User: The target is an N-acetyltransferase domain-containing protein: MVVALQRVPESEKEILRNLYALYLHDLSKFTANIKIGADGFFEYEDLHMLWKNDGITPYFIKMNHSIVGFLLLLERPFLKKENDFGINDIFILNQYKGKGIGKQVIENLLEEKRGQYFVIELIKNVPAVTFWKKVYRELNIKFDERKQIIDDEECLVQTFKI

The starting design is an 85-residue minibinder: SDEEIVDEMFERAGLSPGFAFLFAVYNYMKPSQKQRIIEIARAGGDPREAARELAEEVAKQLKLSKRGREKLEKLILRVVKRLRQ

Predicted complex (target, then binder):
């Protein structure tokens, strides 16, 4: 069983848009700031902007050539301050959750891209907070954690160095 | 500095799940447009028309959706409010 990251080319933007709609629906359980669009979809506004910046990289998460989720990585030169990387979003399709795929993806990423990282979670998103705490524990990652209000939502901002 | 506050607030807003496009937008704004946020704050009074005009200008330049422009406008107003504190 092979878990891999594949860059999402702009030509496959609509596949990513569909995955974001599912992810945003899941997140809407935890924040009123995510609302369905007039066309009945949870839409990531201005998704095209992701391909206009160096250092913003959407990846498909693939298992045996099948798309099972996505990851949005922020890095230099997009990031300009103390952090080298940010894992902005990670989403695994429900049928593939609980199989260790998310942890394997993160472990592979951290082995290849060393530096200072940040991760942000909505505090109310207990599944995401639990996932990251388990990753940090199992990979022996020491991290700093601060509460911060971002766009009127209480978040955890976690930072660590690899 | 006022410039550091603007940078920080756009970075923070772009870190919300599904909102990274706002930080991408900020990276493409012209220096004069970024400075204009500070000028709106310094002018005093009701910033809404000036913030809307700036958001519309940037949205046309970057071909943003209506919702993307509205989020940018709201963020500009929050930055202006912070700068006035």

Where do they meet?

Model: The helical binder covers a mixed target surface: hydrophobic M49, F78, F118 and I120, acidic E45, D46 and D151, and basic K52 and K81. All structures and outcomes here are computed, and none has been confirmed by experiment.

User: Binder L15, in helix 1, rests against target F118 and I120. What does L15H do?

Model: It is predicted to be harmless but no help, so the starting design remains the current lead. Histidine touches the same pair, suggesting some tolerance for polarity here.

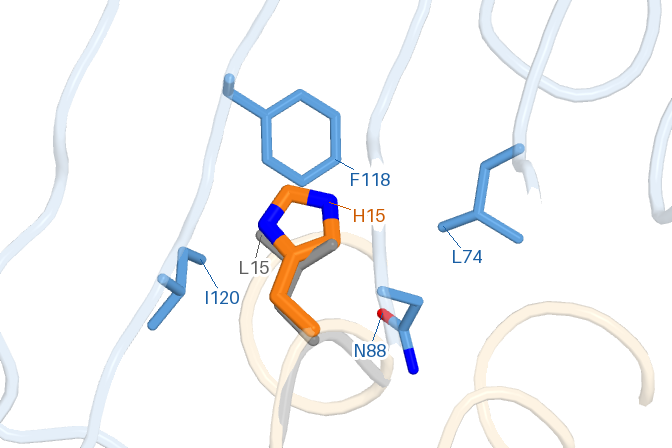
L15H near target F118 and I120, with the old side chain gray, the new one orange and target residues blue. These views use one predicted model apiece and draw its polar contacts as dashes; the description keeps to bonds found in a majority of the models.

User: Binder loop residue S65 hydrogen-bonds to target D46 through both backbone and side chain. What about S65N?

Model: Expected affinity is about the same, and serine stays. Asparagine retains only the backbone bond, so the side-chain bond seems dispensable.

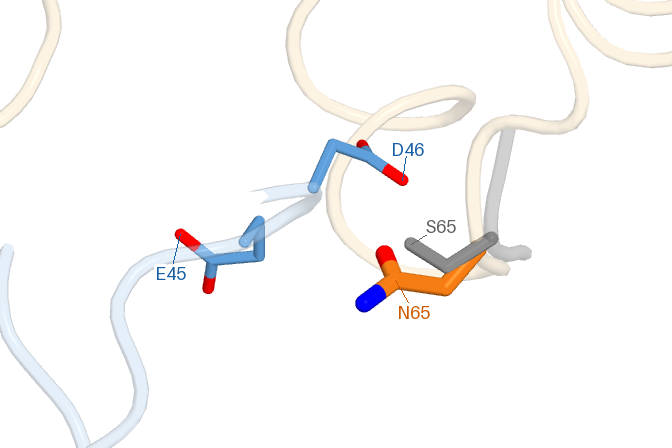
S65N beside target E45 and D46.

User: In binder helix 2, F21 leans on target D46. How does F21W fare?

Model: This candidate is far more likely to bind, by the model, and becomes the current lead. Tryptophan spreads across target Y44, E45 and D46, with a backbone hydrogen bond to Y44. Binder L15 and G18 gain backbone bonds to target N88 and D89, respectively. The larger ring probably fills the site better and settles the neighboring loop.

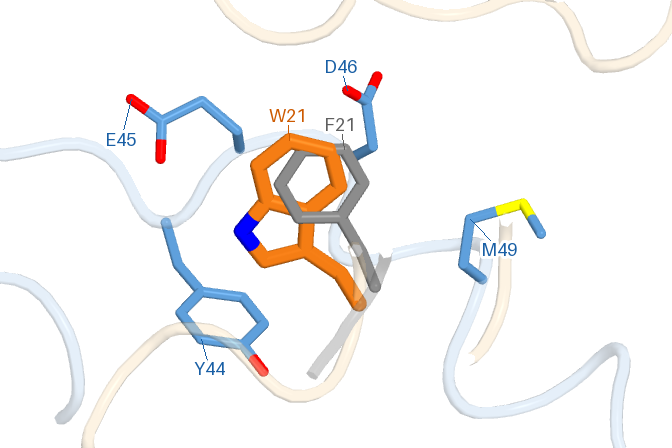
F21W with target Y44, E45, D46 and M49.

User: Along that helix, binder N27 touches target F78. And N27M?

Model: The mutation is computed to be neutral and is left behind. Methionine keeps that contact and reaches target K80, apparently adding little.

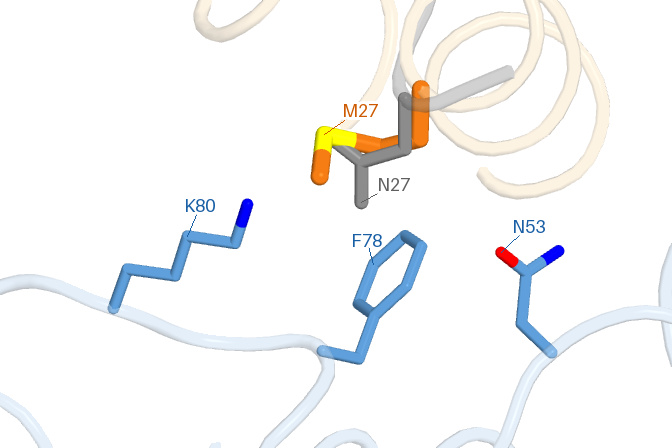
N27M near target N53, F78 and K80.

User: Next door, binder Y28 lies against target K52. What happens with Y28K?

Model: It is expected to enhance affinity greatly, and joins F21W in the current lead. Lysine runs along target M49 and K52 and hydrogen-bonds to the K52 backbone, while binder A24 gains a backbone bond to target N53. A slender, flexible chain may fit here better than a ring.

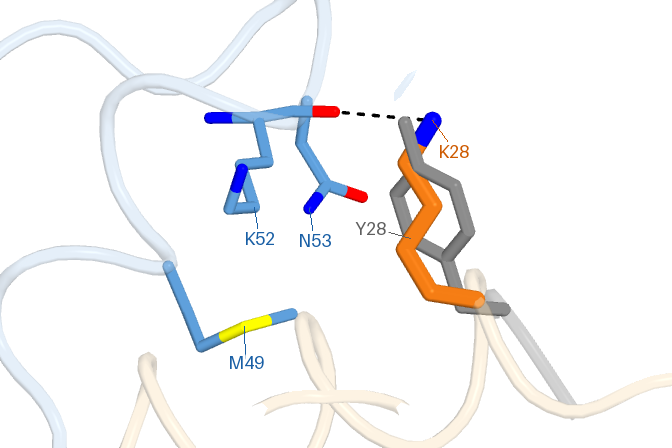
Y28K with target M49, K52 and N53.

User: Binder loop residue F19 contacts target N33 and I34, and V25 in binder helix 2 contacts target M49. What about F19I/V25D?

Model: The pair is predicted to be very harmful and is dropped. Isoleucine only grazes target L122, aspartate finds no stable partner, and binder A24 loses target M49 and N53. Lost hydrophobic packing is a plausible cause, though either mutation could be responsible.

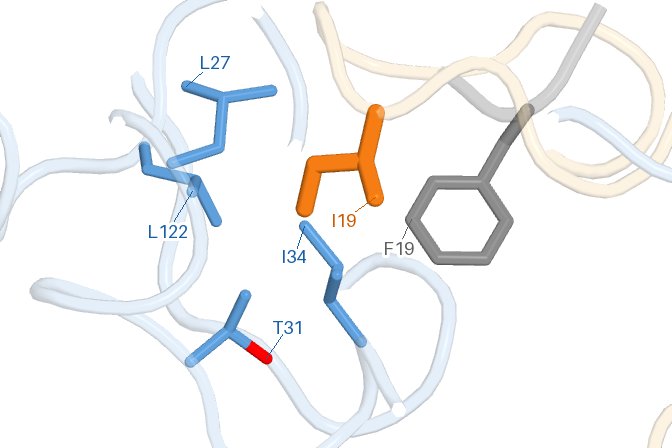
F19I near target I34 and L122, with the old binder overlaid on the new pose.

User: Besides its backbone bond, binder A24 sits against target M49 and F78. Binder loop residue K63 just brushes target D46 and H48. How does A24H/K63G compare?

Model: By the model, it is much less likely to bind than the current lead. Histidine hydrogen-bonds to target N53 and the M49 backbone, but binder R12, P17 and V25 lose packing. Its bulk may shift the binder, or glycine may loosen the loop.

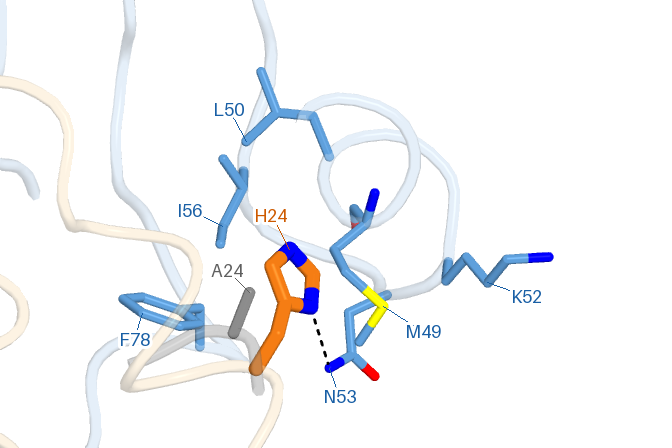
A24H among target M49, K52, N53 and F78.

User: E8 in binder helix 1 forms a salt bridge with target K81, and binder loop residue L64 touches target D46 and M49. What does E8P/L64R do?

Model: It is computed to be strongly unfavorable. The binder cannot be placed reliably, so its new contacts are unknown. Proline could disrupt the helix and arginine could suit the leucine's niche poorly, but their effects cannot be separated.

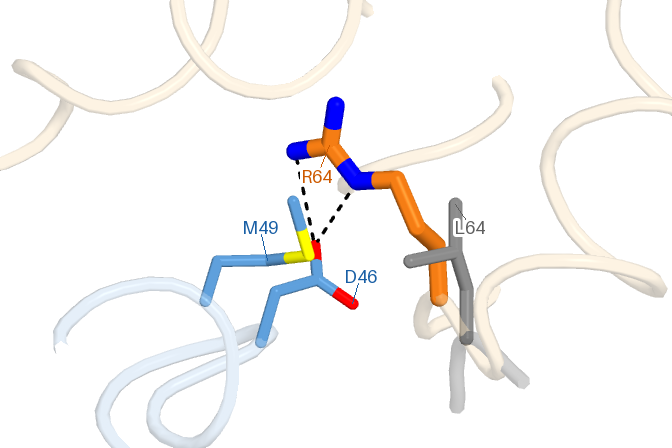
L64R with target D46 and M49.

User: Suppose the candidate is A24H/K28N, changing two binder residues that touch target M49, one also bonded to target K52?

Model: Expected affinity falls sharply. Histidine again bonds to target M49 and N53, while asparagine scarcely reaches N53. Binder R12, P17 and V25 lose the same packing as before, which casts suspicion on the shared histidine without isolating it.

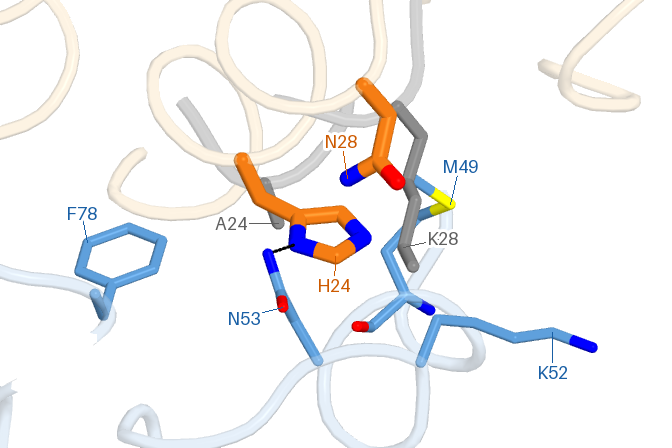
A24H/K28N near target M49, K52, N53 and F78.

User: And K28R alone, replacing the binder lysine that meets target M49 and K52?

Model: Predicted binding hardly changes, so lysine stays. Arginine keeps only the target M49 contact, suggesting that a long, flexible, basic side chain matters more than the hydrogen bond.

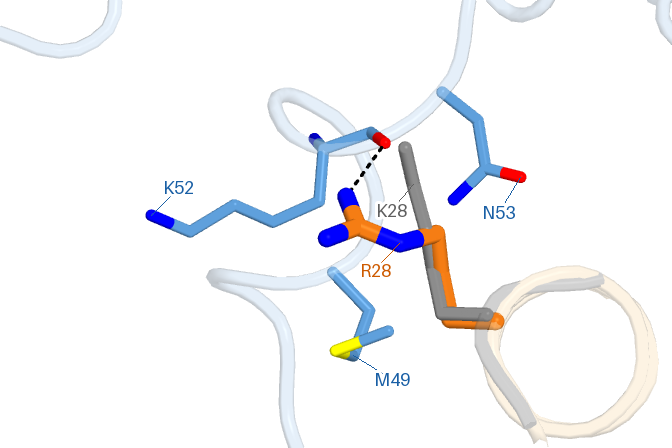
K28R beside target M49, K52 and N53.

User: G68, in binder helix 5, makes only glancing contact with target E45 and D46. What about G68K?

Model: That mutation is predicted to be very harmful. Lysine contacts both acids and bonds to the target E45 backbone, but binder W21 loses its packing and hydrogen bond with target Y44. Making room for a side chain probably displaces the tryptophan, despite the complementary charge.

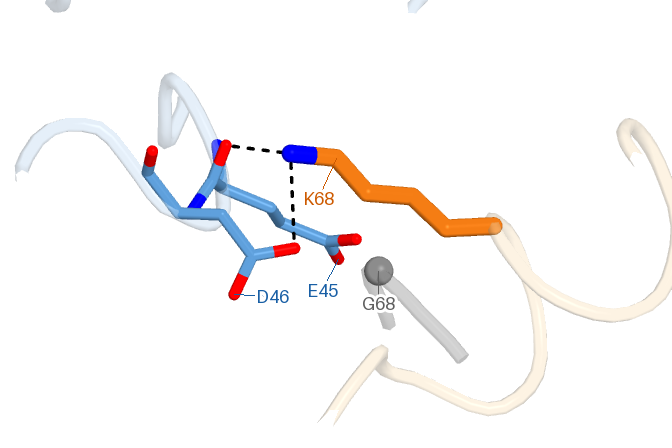
G68K with target E45 and D46.

User: Binder W21 lies on target Y44 and E45, while binder loop residue K30 has no lasting target contact. How does W21Y/K30P do?

Model: It is much less likely to bind, by the model. Tyrosine preserves the tryptophan's contacts and proline gains no partner, so the contacts do not explain the result.

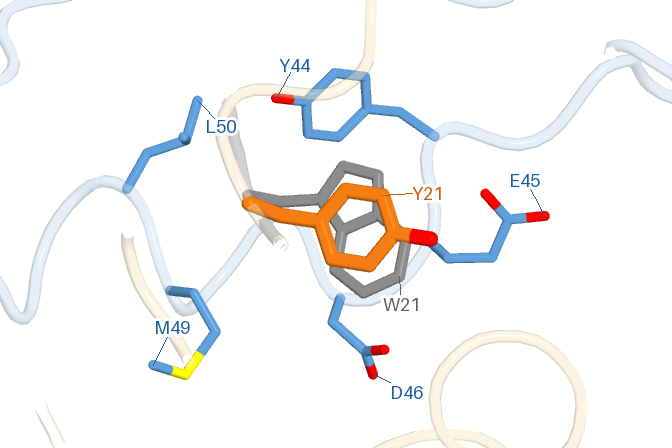
W21Y near target Y44, E45, D46 and M49.

User: R78, in binder helix 5, forms salt bridges with target D151 and D152. What does R78H change?

Model: It is computed to be about neutral, and arginine is retained. Histidine makes no persistent target contact, so those bridges may contribute little, as is common for exposed charge pairs.

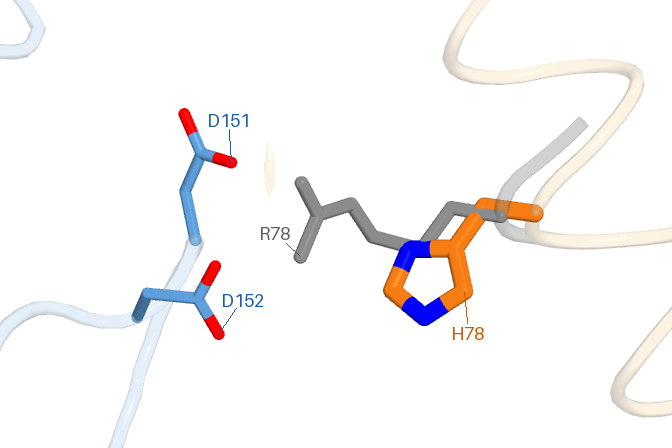
R78H beside target D151 and D152.

User: What about A24V, at the binder alanine that meets target M49, N53 and F78?

Model: It is expected to reduce affinity greatly. Valine touches the same residues but lacks the backbone bond to target N53, and binder L62 and L64 lose hold of target M49. Even this modest, branched enlargement seems too much, consistent with both histidine candidates.

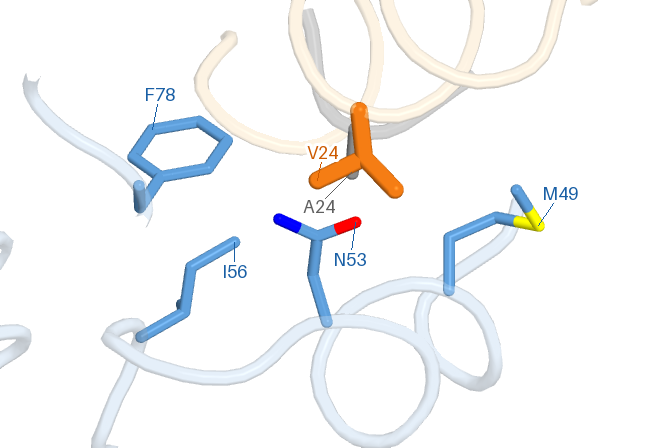
A24V among target M49, N53, I56 and F78.

User: Binder loop residue S16 has a backbone bond to target N88, and L75 in binder helix 5 has no consistent target partner. How does S16L/L75K fare?

Model: The pair is predicted to be helpful and enters the current lead. Leucine nestles against target I150 and E153, lysine forms a salt bridge with target D151, and binder N27 gains hydrogen bonds to target N53 and K80. Added packing and charge pairing may both contribute, but neither mutation can take sole credit.

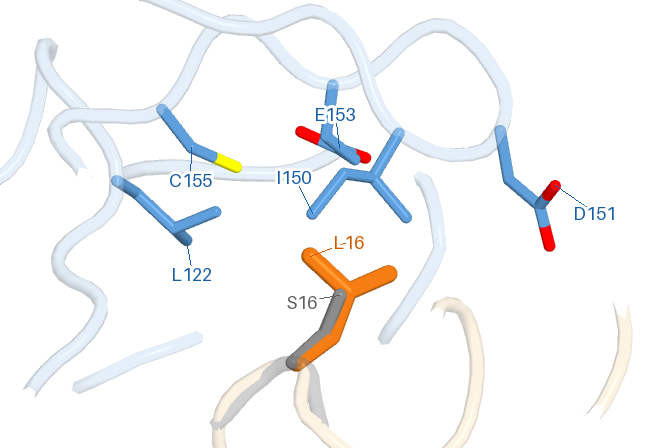
S16L near target I150, D151 and E153.

User: Which design comes out best overall?

Model: The one carrying S16L/F21W/Y28K/L75K, which has a confidently modelled interface and is predicted to be far more likely to bind than the start.

Its sequence is: SDEEIVDEMFERAGLLPGFAWLFAVYNKMKPSQKQRIIEIARAGGDPREAARELAEEVAKQLKLSKRGREKLEKKILRVVKRLRQ

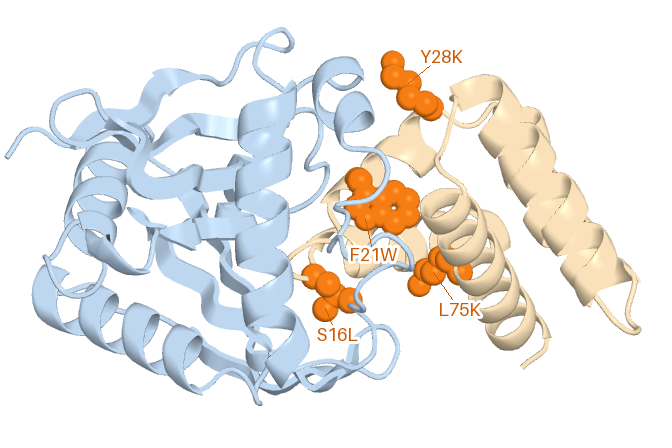
The whole final complex, with the target pale blue, the binder pale orange and the mutated side chains as orange spheres.

User: What does this target want from a binder?

Model: The predictions favor a close fit along binder helix 2: tryptophan at 21 against target Y44 and E45, a small alanine at 24, and lysine or arginine at 28 along target M49. Paired mutations give less direct support to hydrophobic residues at binder positions 16, 19, 25 and 64, and to a positive charge at 75 facing target D151.

Binder positions 15, 27, 65 and 78 each tolerate the substitution tried. The predictions argue against bulk at binder positions 24 and 68, where new local contacts come with lost packing elsewhere on target M49 or Y44.